The target is a RidA family protein.

Target sequence: MFEAVKTGLIPSKGPISGVVRKGPLVITAQIPKDPVTGEIVQGDIAVQTRRTLDNLRIAMEGCGGTLADVMMLQVYLVDGADAAAMNAVWREVFTAPFPCRATVVVKELLAPGMRIEMVATAHLGAA

Starting minibinder sequence: QLEEYPGYYVYRLRVKNKETGDIAYMNIASSSKEAAKQYFEQYLKMAEKGKTKSDVLSYEEKFVK

The two are predicted to dock like this:
């Protein structure tokens, strides 16, 4: 059975876990949710990407890991023109070796004003 | 967390959580003055329609140097 990990992030009210772990495997979906108010941070893609990656960092730290343990990111955007500014933030947050990434543009995301969502797969270090 | 956006126009909102009554601050920001205003106005429309977790109590607009 996997563990639903408690972190410093505000949990969803829906029937989903924020972060799950089984052994060294961590899977999480992250959105640009303010960790204090629970609201989706409004703003341009750079603002939302930074918030979402900070939330991912918090999730990984809650599991005893770091962003360096993230191997794959599936990224959903609502506007393909946002990709360049998203990548600029990405370069500030990650260093080589970069995680794998697939980025797609979708018709909409389910929270009003939300421009980005990420699904991350991570493997905690062998210590 | 506070003013992390040098070169950005920021609306700093004081908000009250509808369920808990807690007071908190949130930012709405863009490097474009027009876009920041549009995002802020869109957020206010969402709040008017009851689609936000919090009510907006007050706000200030500033440019972060």
């Amino acid at each position: 059975m996997f563990e639903a990990v408690k972190t410093g992030l505000i949990p969803s009210k829906g029937p989903i876990s924020g972060v799950v772990r089984k052994g060294p495997l961590v899977i999480t979906a992250q959105i640009p949710k303010d960790p204090v108010t629970g609201e989706i941070v409004q703003g341009d893609i750079a603002v939302q990407t930074r918030r979402t990656l900070d939330n991912l960092r918090i999730a990984m730290e809650g599991c005893g890991g770091t962003l360096a343990d993230v191997m794959m990111l599936q990224v959903y955007l609502v506007d393909g023109a946002d990709a360049a500014a998203m990548n600029a933030v990405w370069r500030e947050v990650f260093t080589a070796p970069f995680p794998c990434r697939a980025t797609v543009v979708v018709k909409e995301l389910l929270a009003p004003g939300m421009r980005i969502e990420m699904v991350a797969t991570a493997h905690l270090g062998a210590a | 967390q506070l003013e992390e956006y040098p070169g950005y126009y920021v609306y700093r909102l004081r908000v009250k959580n509808k369920e808990t009554g807690d007071i908190a601050y949130m930012n709405i920001a863009s490097s474009s003055k027009e876009a920041a205003k549009q995002y802020f106005e869109q957020y206010l429309k969402m709040a008017e329609k009851g689609k936000t977790k919090s009510d907006v109590l007050s706000y200030e607009e500033k440019f972060v140097k």

All structures and binding effects here are computed rather than measured.

## Trial 1: S30L/S54Q

The starting design is the first parent sequence. Its Ser30 hydrogen-bonds to target Asp44, and its Ser54 to target Glu39. Following S30L/S54Q, the binder is predicted to bind less tightly. No reliable pose emerges, but leucine cannot replace serine's side-chain hydrogen bond, which may contribute.

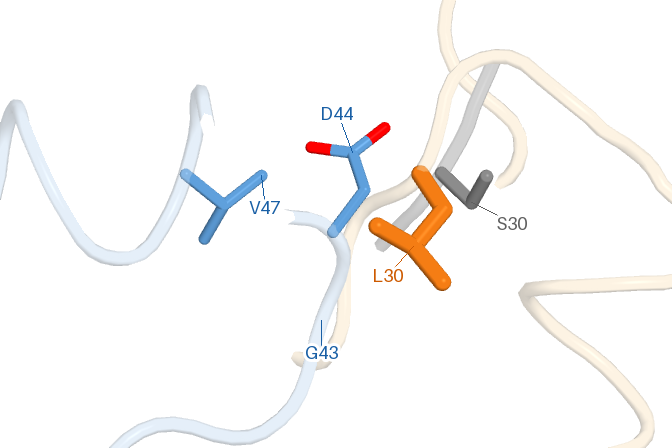
S30L overlaid on the parent pose near target Gly43, Asp44 and Val47, with the old side chain gray, the new orange and target residues blue. In every panel, a dashed line is a polar contact in that particular model; a bond that most other predictions lack is treated as absent in the text.

## Trial 2: Y8K/S30H/Y39N

Binder Tyr8, Ser30 and Tyr39 all meet target Asp44, with Tyr8 also against target Val47 and Tyr39 against target Gly43. With these edits included, the binder is expected to underperform the parent sequence. Its placement is uncertain, though removing the aromatic rings plausibly costs packing around Asp44.

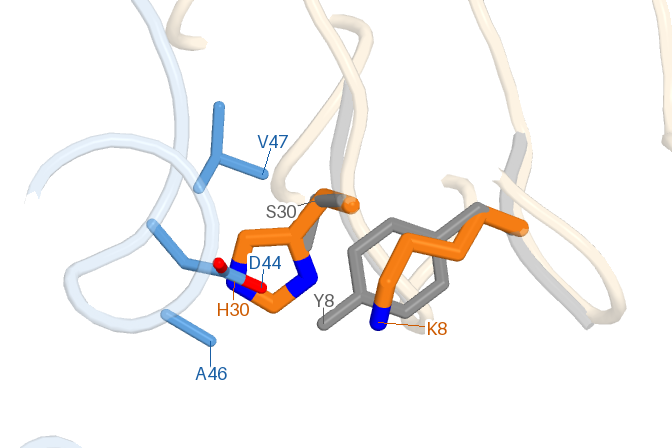
Y8K/S30H overlaid on the parent pose near target Asp44, Ala46 and Val47.

## Trial 3: N27Y/S54N/K62I

Binder Asn27 grazes target Val41 and Gln42, binder Ser54 bonds to target Glu39 through backbone and side chain, and binder Lys62 has no lasting contact. The edits greatly tighten the predicted grip, and this variant becomes the parent sequence.

Asn54 keeps the Glu39 bonds, packs against that residue and adds a hydrogen bond to the backbone of target Thr37. Contacts at binder positions 27 and 62 are unchanged. The longer reach of asparagine's amide is a plausible explanation, although no edit is isolated.

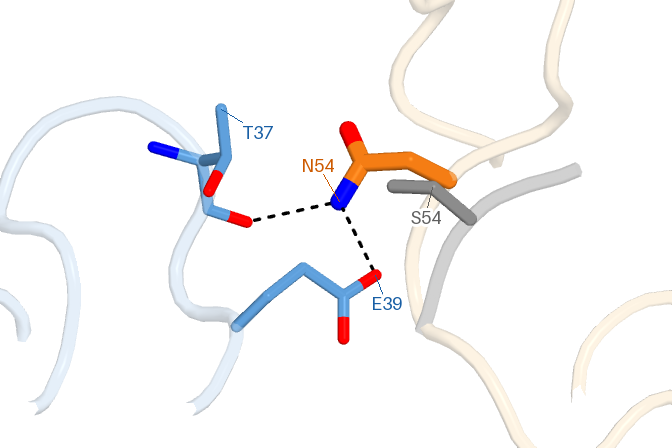
S54N beside target Thr37 and Glu39.

## Trial 4: E4Y/N54S/I62Y

Binder Glu4 rests against target Arg50, binder Asn54 links target Thr37 and Glu39, and binder Ile62 has no steady partner. The prediction for these edits is a large impairment. The complex cannot be modelled confidently. Returning to serine probably forfeits the Thr37 bond, while E4Y removes a negative charge near arginine.

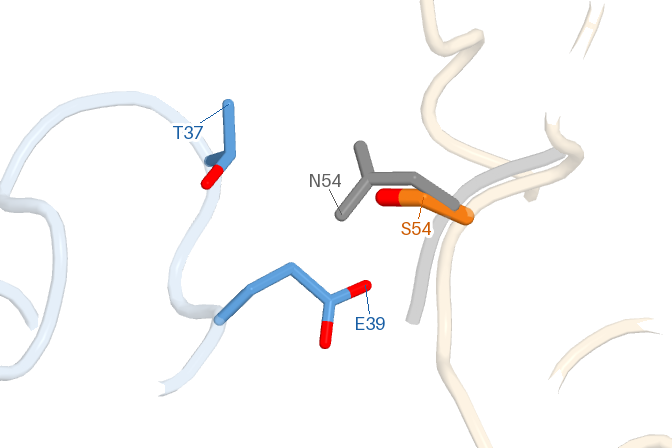
N54S overlaid on the parent pose near target Thr37 and Glu39.

## Trial 5: E4M/A29K/Q42L

Binder Glu4 contacts target Arg50, and binder Ala29 bonds backbone to backbone with target Gln42 and Asp44. The binder's own Gln42 brushes target Gly113. Following these edits, binding is predicted to be much weaker. There is no dependable pose, but a long lysine may be hard to fit where the backbones meet.

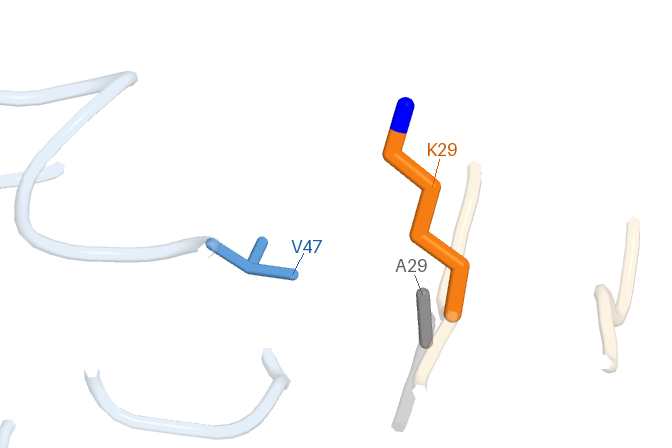
A29K beside target Val47.

## Trial 6: M26D/Y27E/N54S

Binder Met26 lies against target Glu39, binder Tyr27 skims target Val41 and Gln42, and binder Asn54 bonds to target Thr37 and Glu39. Carrying these edits, the binder is expected to fall far below the parent sequence. Its position is unresolved. The new carboxylates may repel this acidic target loop, compounding the loss of asparagine.

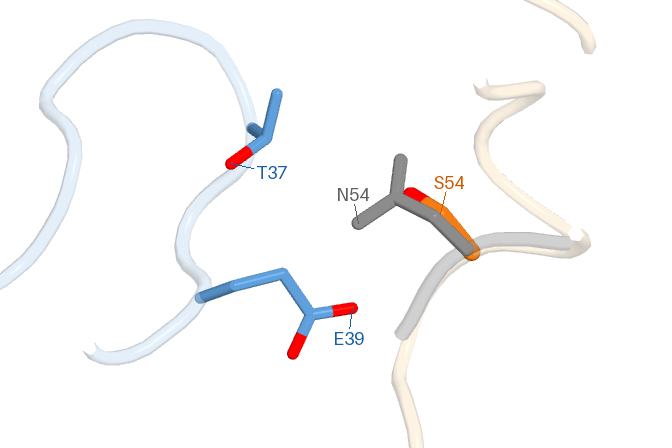
N54S overlaid on the parent pose beside target Thr37 and Glu39.

## Trial 7: P6K/E19R

Binder Pro6 makes no steady contact, while binder Glu19 forms a salt bridge with target Lys13. Altering both tightens the modelled grip, and the edits join the parent sequence.

Lys6 finds no stable partner, Arg19 puts a like charge beside Lys13, and binder Tyr8 loses its contacts with target Asp44. These changes do not explain the gain, though a more positive binder might suit the site's acidic residues.

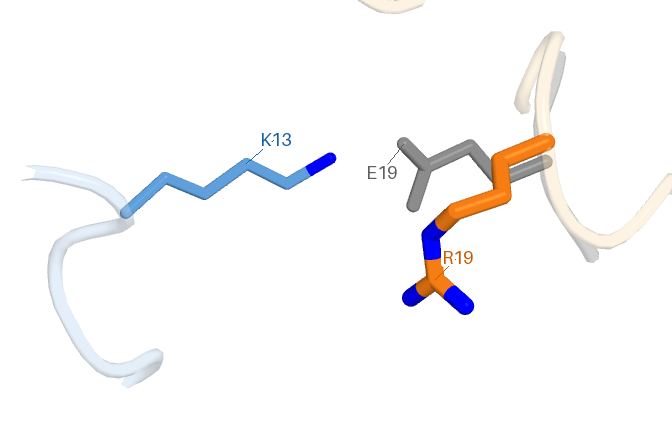
E19R beside target Lys13.

## Trial 8: Y39K/K53N

Binder Tyr39 covers target Gly43 and Asp44. Binder Lys53, near target Lys33, lies along target Gly38 and bonds to its backbone, while its own backbone bonds to target Glu39. The computed verdict is a severe impairment. No trustworthy pose results. Losing the ring's packing or the lysine's reach could each be responsible.

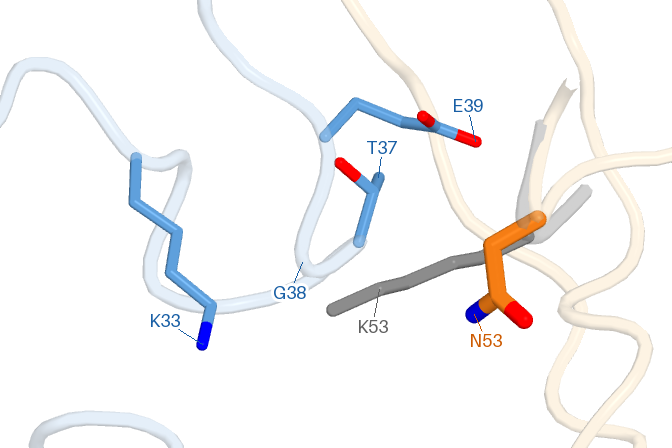
K53N overlaid on the parent pose near target Lys33, Thr37, Gly38 and Glu39.

## Trial 9: Y5F/Y27H/A29Y

Binder Tyr5 leans on target Val47, binder Tyr27 grazes target Val41 and Gln42, and binder Ala29 pairs with the backbone of target Asp44. Following these edits, the binder is predicted to bind far less tightly.

Tyr29 now sits against Val47 without the backbone bond, and Phe5 and His27 make no lasting contact. Binder Tyr8 also loses Val47, and binder Ser31 loses its backbone bond to Asp44. Bulk at position 29 may push the neighbouring contacts apart.

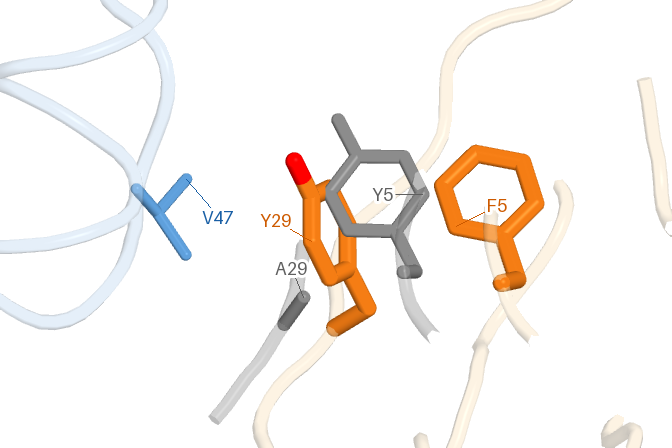
A29Y/Y5F around target Val47.

## Trial 10: I28E/T52I/K53Q

Binder Ile28 packs against target Gln42, binder Thr52 brushes target Glu39, and binder Lys53 holds target Gly38 and Glu39. With these edits, the binder is expected to trail the parent sequence badly. It cannot be placed with confidence. Adding an acid and removing a positive charge may both be unfavourable beside an acidic loop.

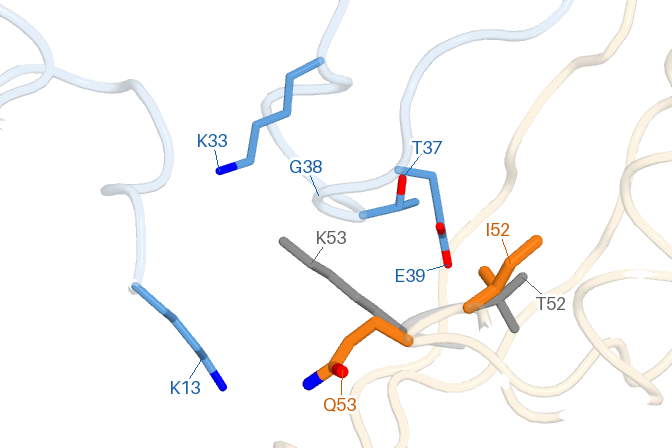
K53Q/T52I overlaid on the parent pose near target Lys13, Lys33, Thr37, Gly38 and Glu39.

## Trial 11: N17H/A24Y/T52V

The old contacts are all light: binder Asn17 with target Thr37, binder Ala24 with target Val36 and Thr37, and binder Thr52 with target Glu39. The edits greatly loosen the predicted grip.

Tyr24 packs against Thr37 and Glu39 and hydrogen-bonds to the latter, His17 loses contact, and Val52 grazes target Pro112. Binder Ala29 gains a backbone bond to target Gln42, but binder Tyr43 loses Glu39 and binder Tyr5 loses target Val47. The new tyrosine may compete with Tyr43, gaining contacts at the expense of existing ones.

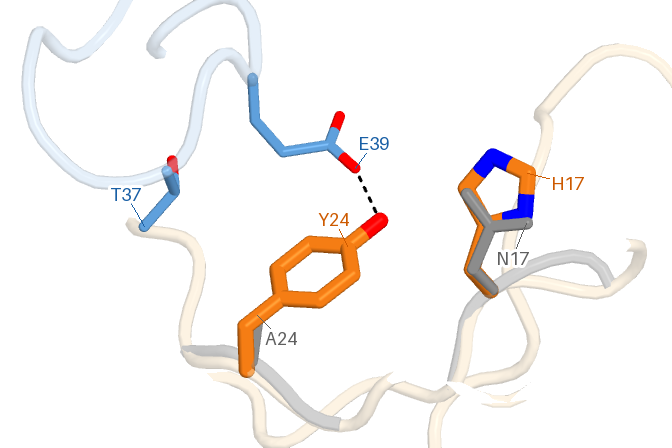
A24Y/N17H near target Thr37 and Glu39, with the old binder overlaid on the new pose.

## Trial 12: Y5L/K53R/N54G

Binder Tyr5 touches target Val47, while binder Lys53 and Asn54 bond along the target loop from Thr37 to Glu39. The forecast for these edits is a large impairment. The binding geometry is uncertain. Arginine preserves charge but changes shape, and glycine removes the amide and may make this segment too flexible.

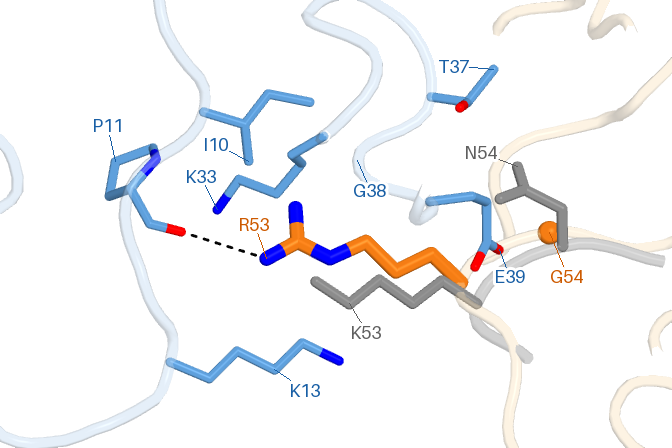
K53R/N54G with nearby target residues, including Lys33, Thr37, Gly38 and Glu39.

## Trial 13: V15I/A24S

Binder Val15 and Ala24 just reach target Thr37, and Ala24 also skims target Val36. Following V15I/A24S, predicted binding is much weaker.

Ile15 packs against Thr37, Ser24 grazes only Thr37, and binder Ala29 gains a backbone bond to target Gln42. The contacts do not account for so large a drop.

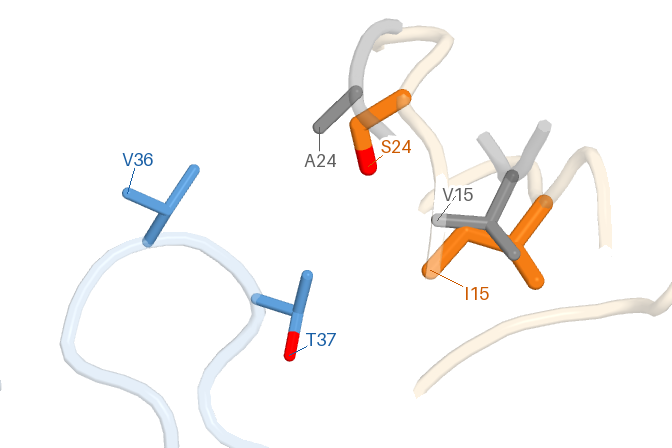
A24S/V15I beside target Val36 and Thr37.

## Trial 14: Y8F/V15S/I28L

Binder Tyr8 and Ile28 rest on target Val47 and Gln42 respectively, and binder Val15 brushes target Thr37. With these edits included, the binder is expected to greatly underperform the parent sequence.

Those contacts all survive, and binder Ala29 again adds its backbone bond to target Gln42, so the interface offers no explanation. All the edits lie in strands and might disturb the binder's own fold.

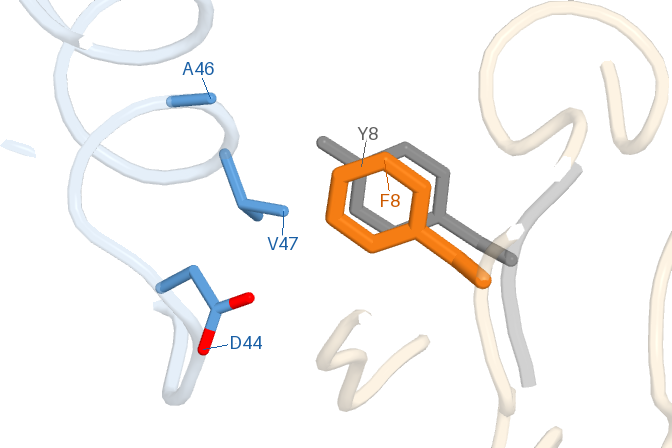
Y8F beside target Asp44, Ala46 and Val47.

## Trial 15: R19M/M26L/Y27W

Binder Arg19 sits near target Lys13, binder Met26 against target Glu39, and binder Tyr27 at the edge of target Val41 and Gln42. These edits sharply loosen the modelled grip. No convincing pose is found. Branched leucine may fit less well than flexible methionine, but the lost charge or larger ring could matter too.

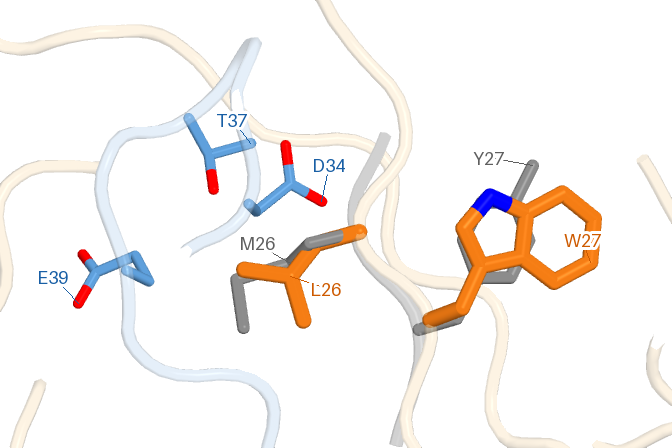
M26L/Y27W near target Asp34, Thr37 and Glu39.

## Trial 16: Q1G/Q42N/S58D

Binder Gln1, Gln42 and Ser58 lie in a loop, the helix and a strand respectively, none in steady contact with the target. The prediction is an improvement, and the edits enter the parent sequence. The new residues make no lasting target contact either, leaving the gain unexplained.

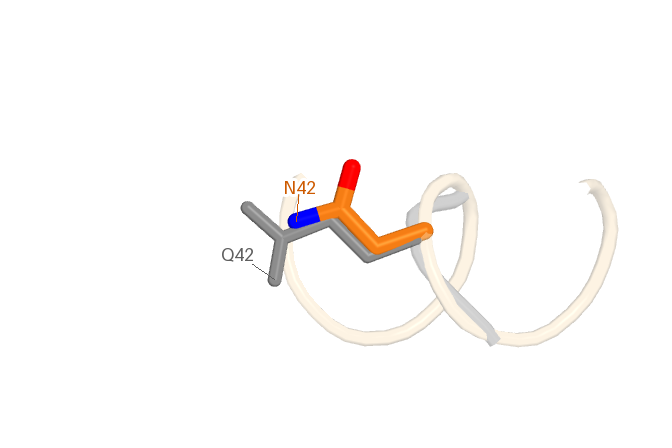
Binder edit Q42N, with no target residue close enough to draw.

## Trial 17: Y27R/N54F

Binder Tyr27 lightly meets target Val41 and Gln42, and binder Asn54 bonds to target Thr37 and Glu39. Following Y27R/N54F, the binder is predicted to bind far less tightly. Its pose is unreliable, but phenylalanine cannot supply the amide's hydrogen bonds, a likely contributor.

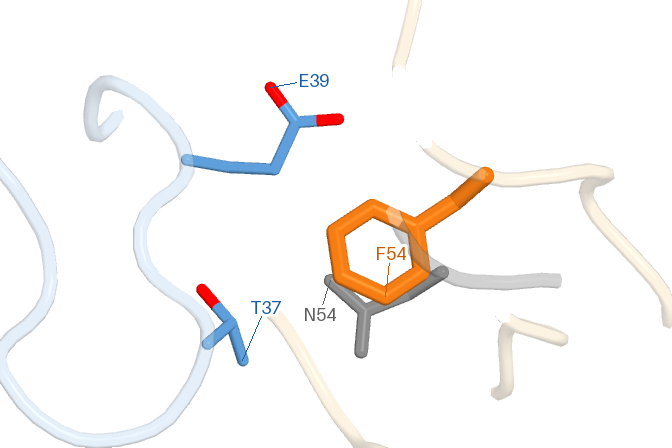
N54F beside target Thr37 and Glu39.

## What the predictions favor

The best design comes from trial 16. It carries Q1G/P6K/E19R/N27Y/Q42N/S54N/S58D/K62I and is predicted to bind far better than the start, with a confidently modelled interface.

Final sequence: GLEEYKGYYVYRLRVKNKRTGDIAYMYIASSSKEAAKQYFENYLKMAEKGKTKNDVLDYEEIFVK

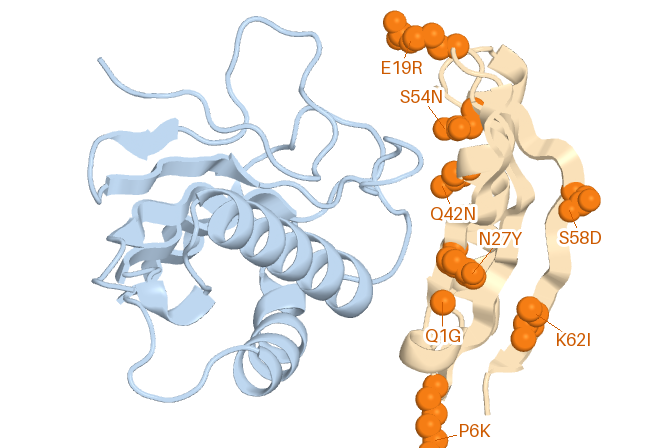
The final complex, with the target pale blue, the binder pale orange and side chains that differ from the start as orange spheres.

The predictions favor a binder that follows the target loop from Thr37 to Asp44 with hydrogen bonds. At one end, binder Lys53 and Asn54 offer donors that reach the backbone of target Gly38 and Thr37, and both also hold target Glu39. At the other, a small Ala29, the Ser30 hydroxyl and the Ser31 backbone let the binder engage target Asp44.

Aromatic and nonpolar side chains surround these bonds. Binder Tyr5 and Tyr8 cover target Val47, binder Tyr39 covers target Gly43 and Asp44, and binder Met46 meets target Pro112. Binder Met26, Ile28 and Tyr43 pack along target Glu39 and Gln42, with Tyr43 also hydrogen-bonding to Glu39.

The predictions disfavor variants with bulk at binder positions 24, 29 or 30, acids at 26 to 28, or replacements for Tyr39, Lys53 or Asn54. Even conservative strand edits can be costly. Because every trial combines edits, these preferences for individual positions remain inferences.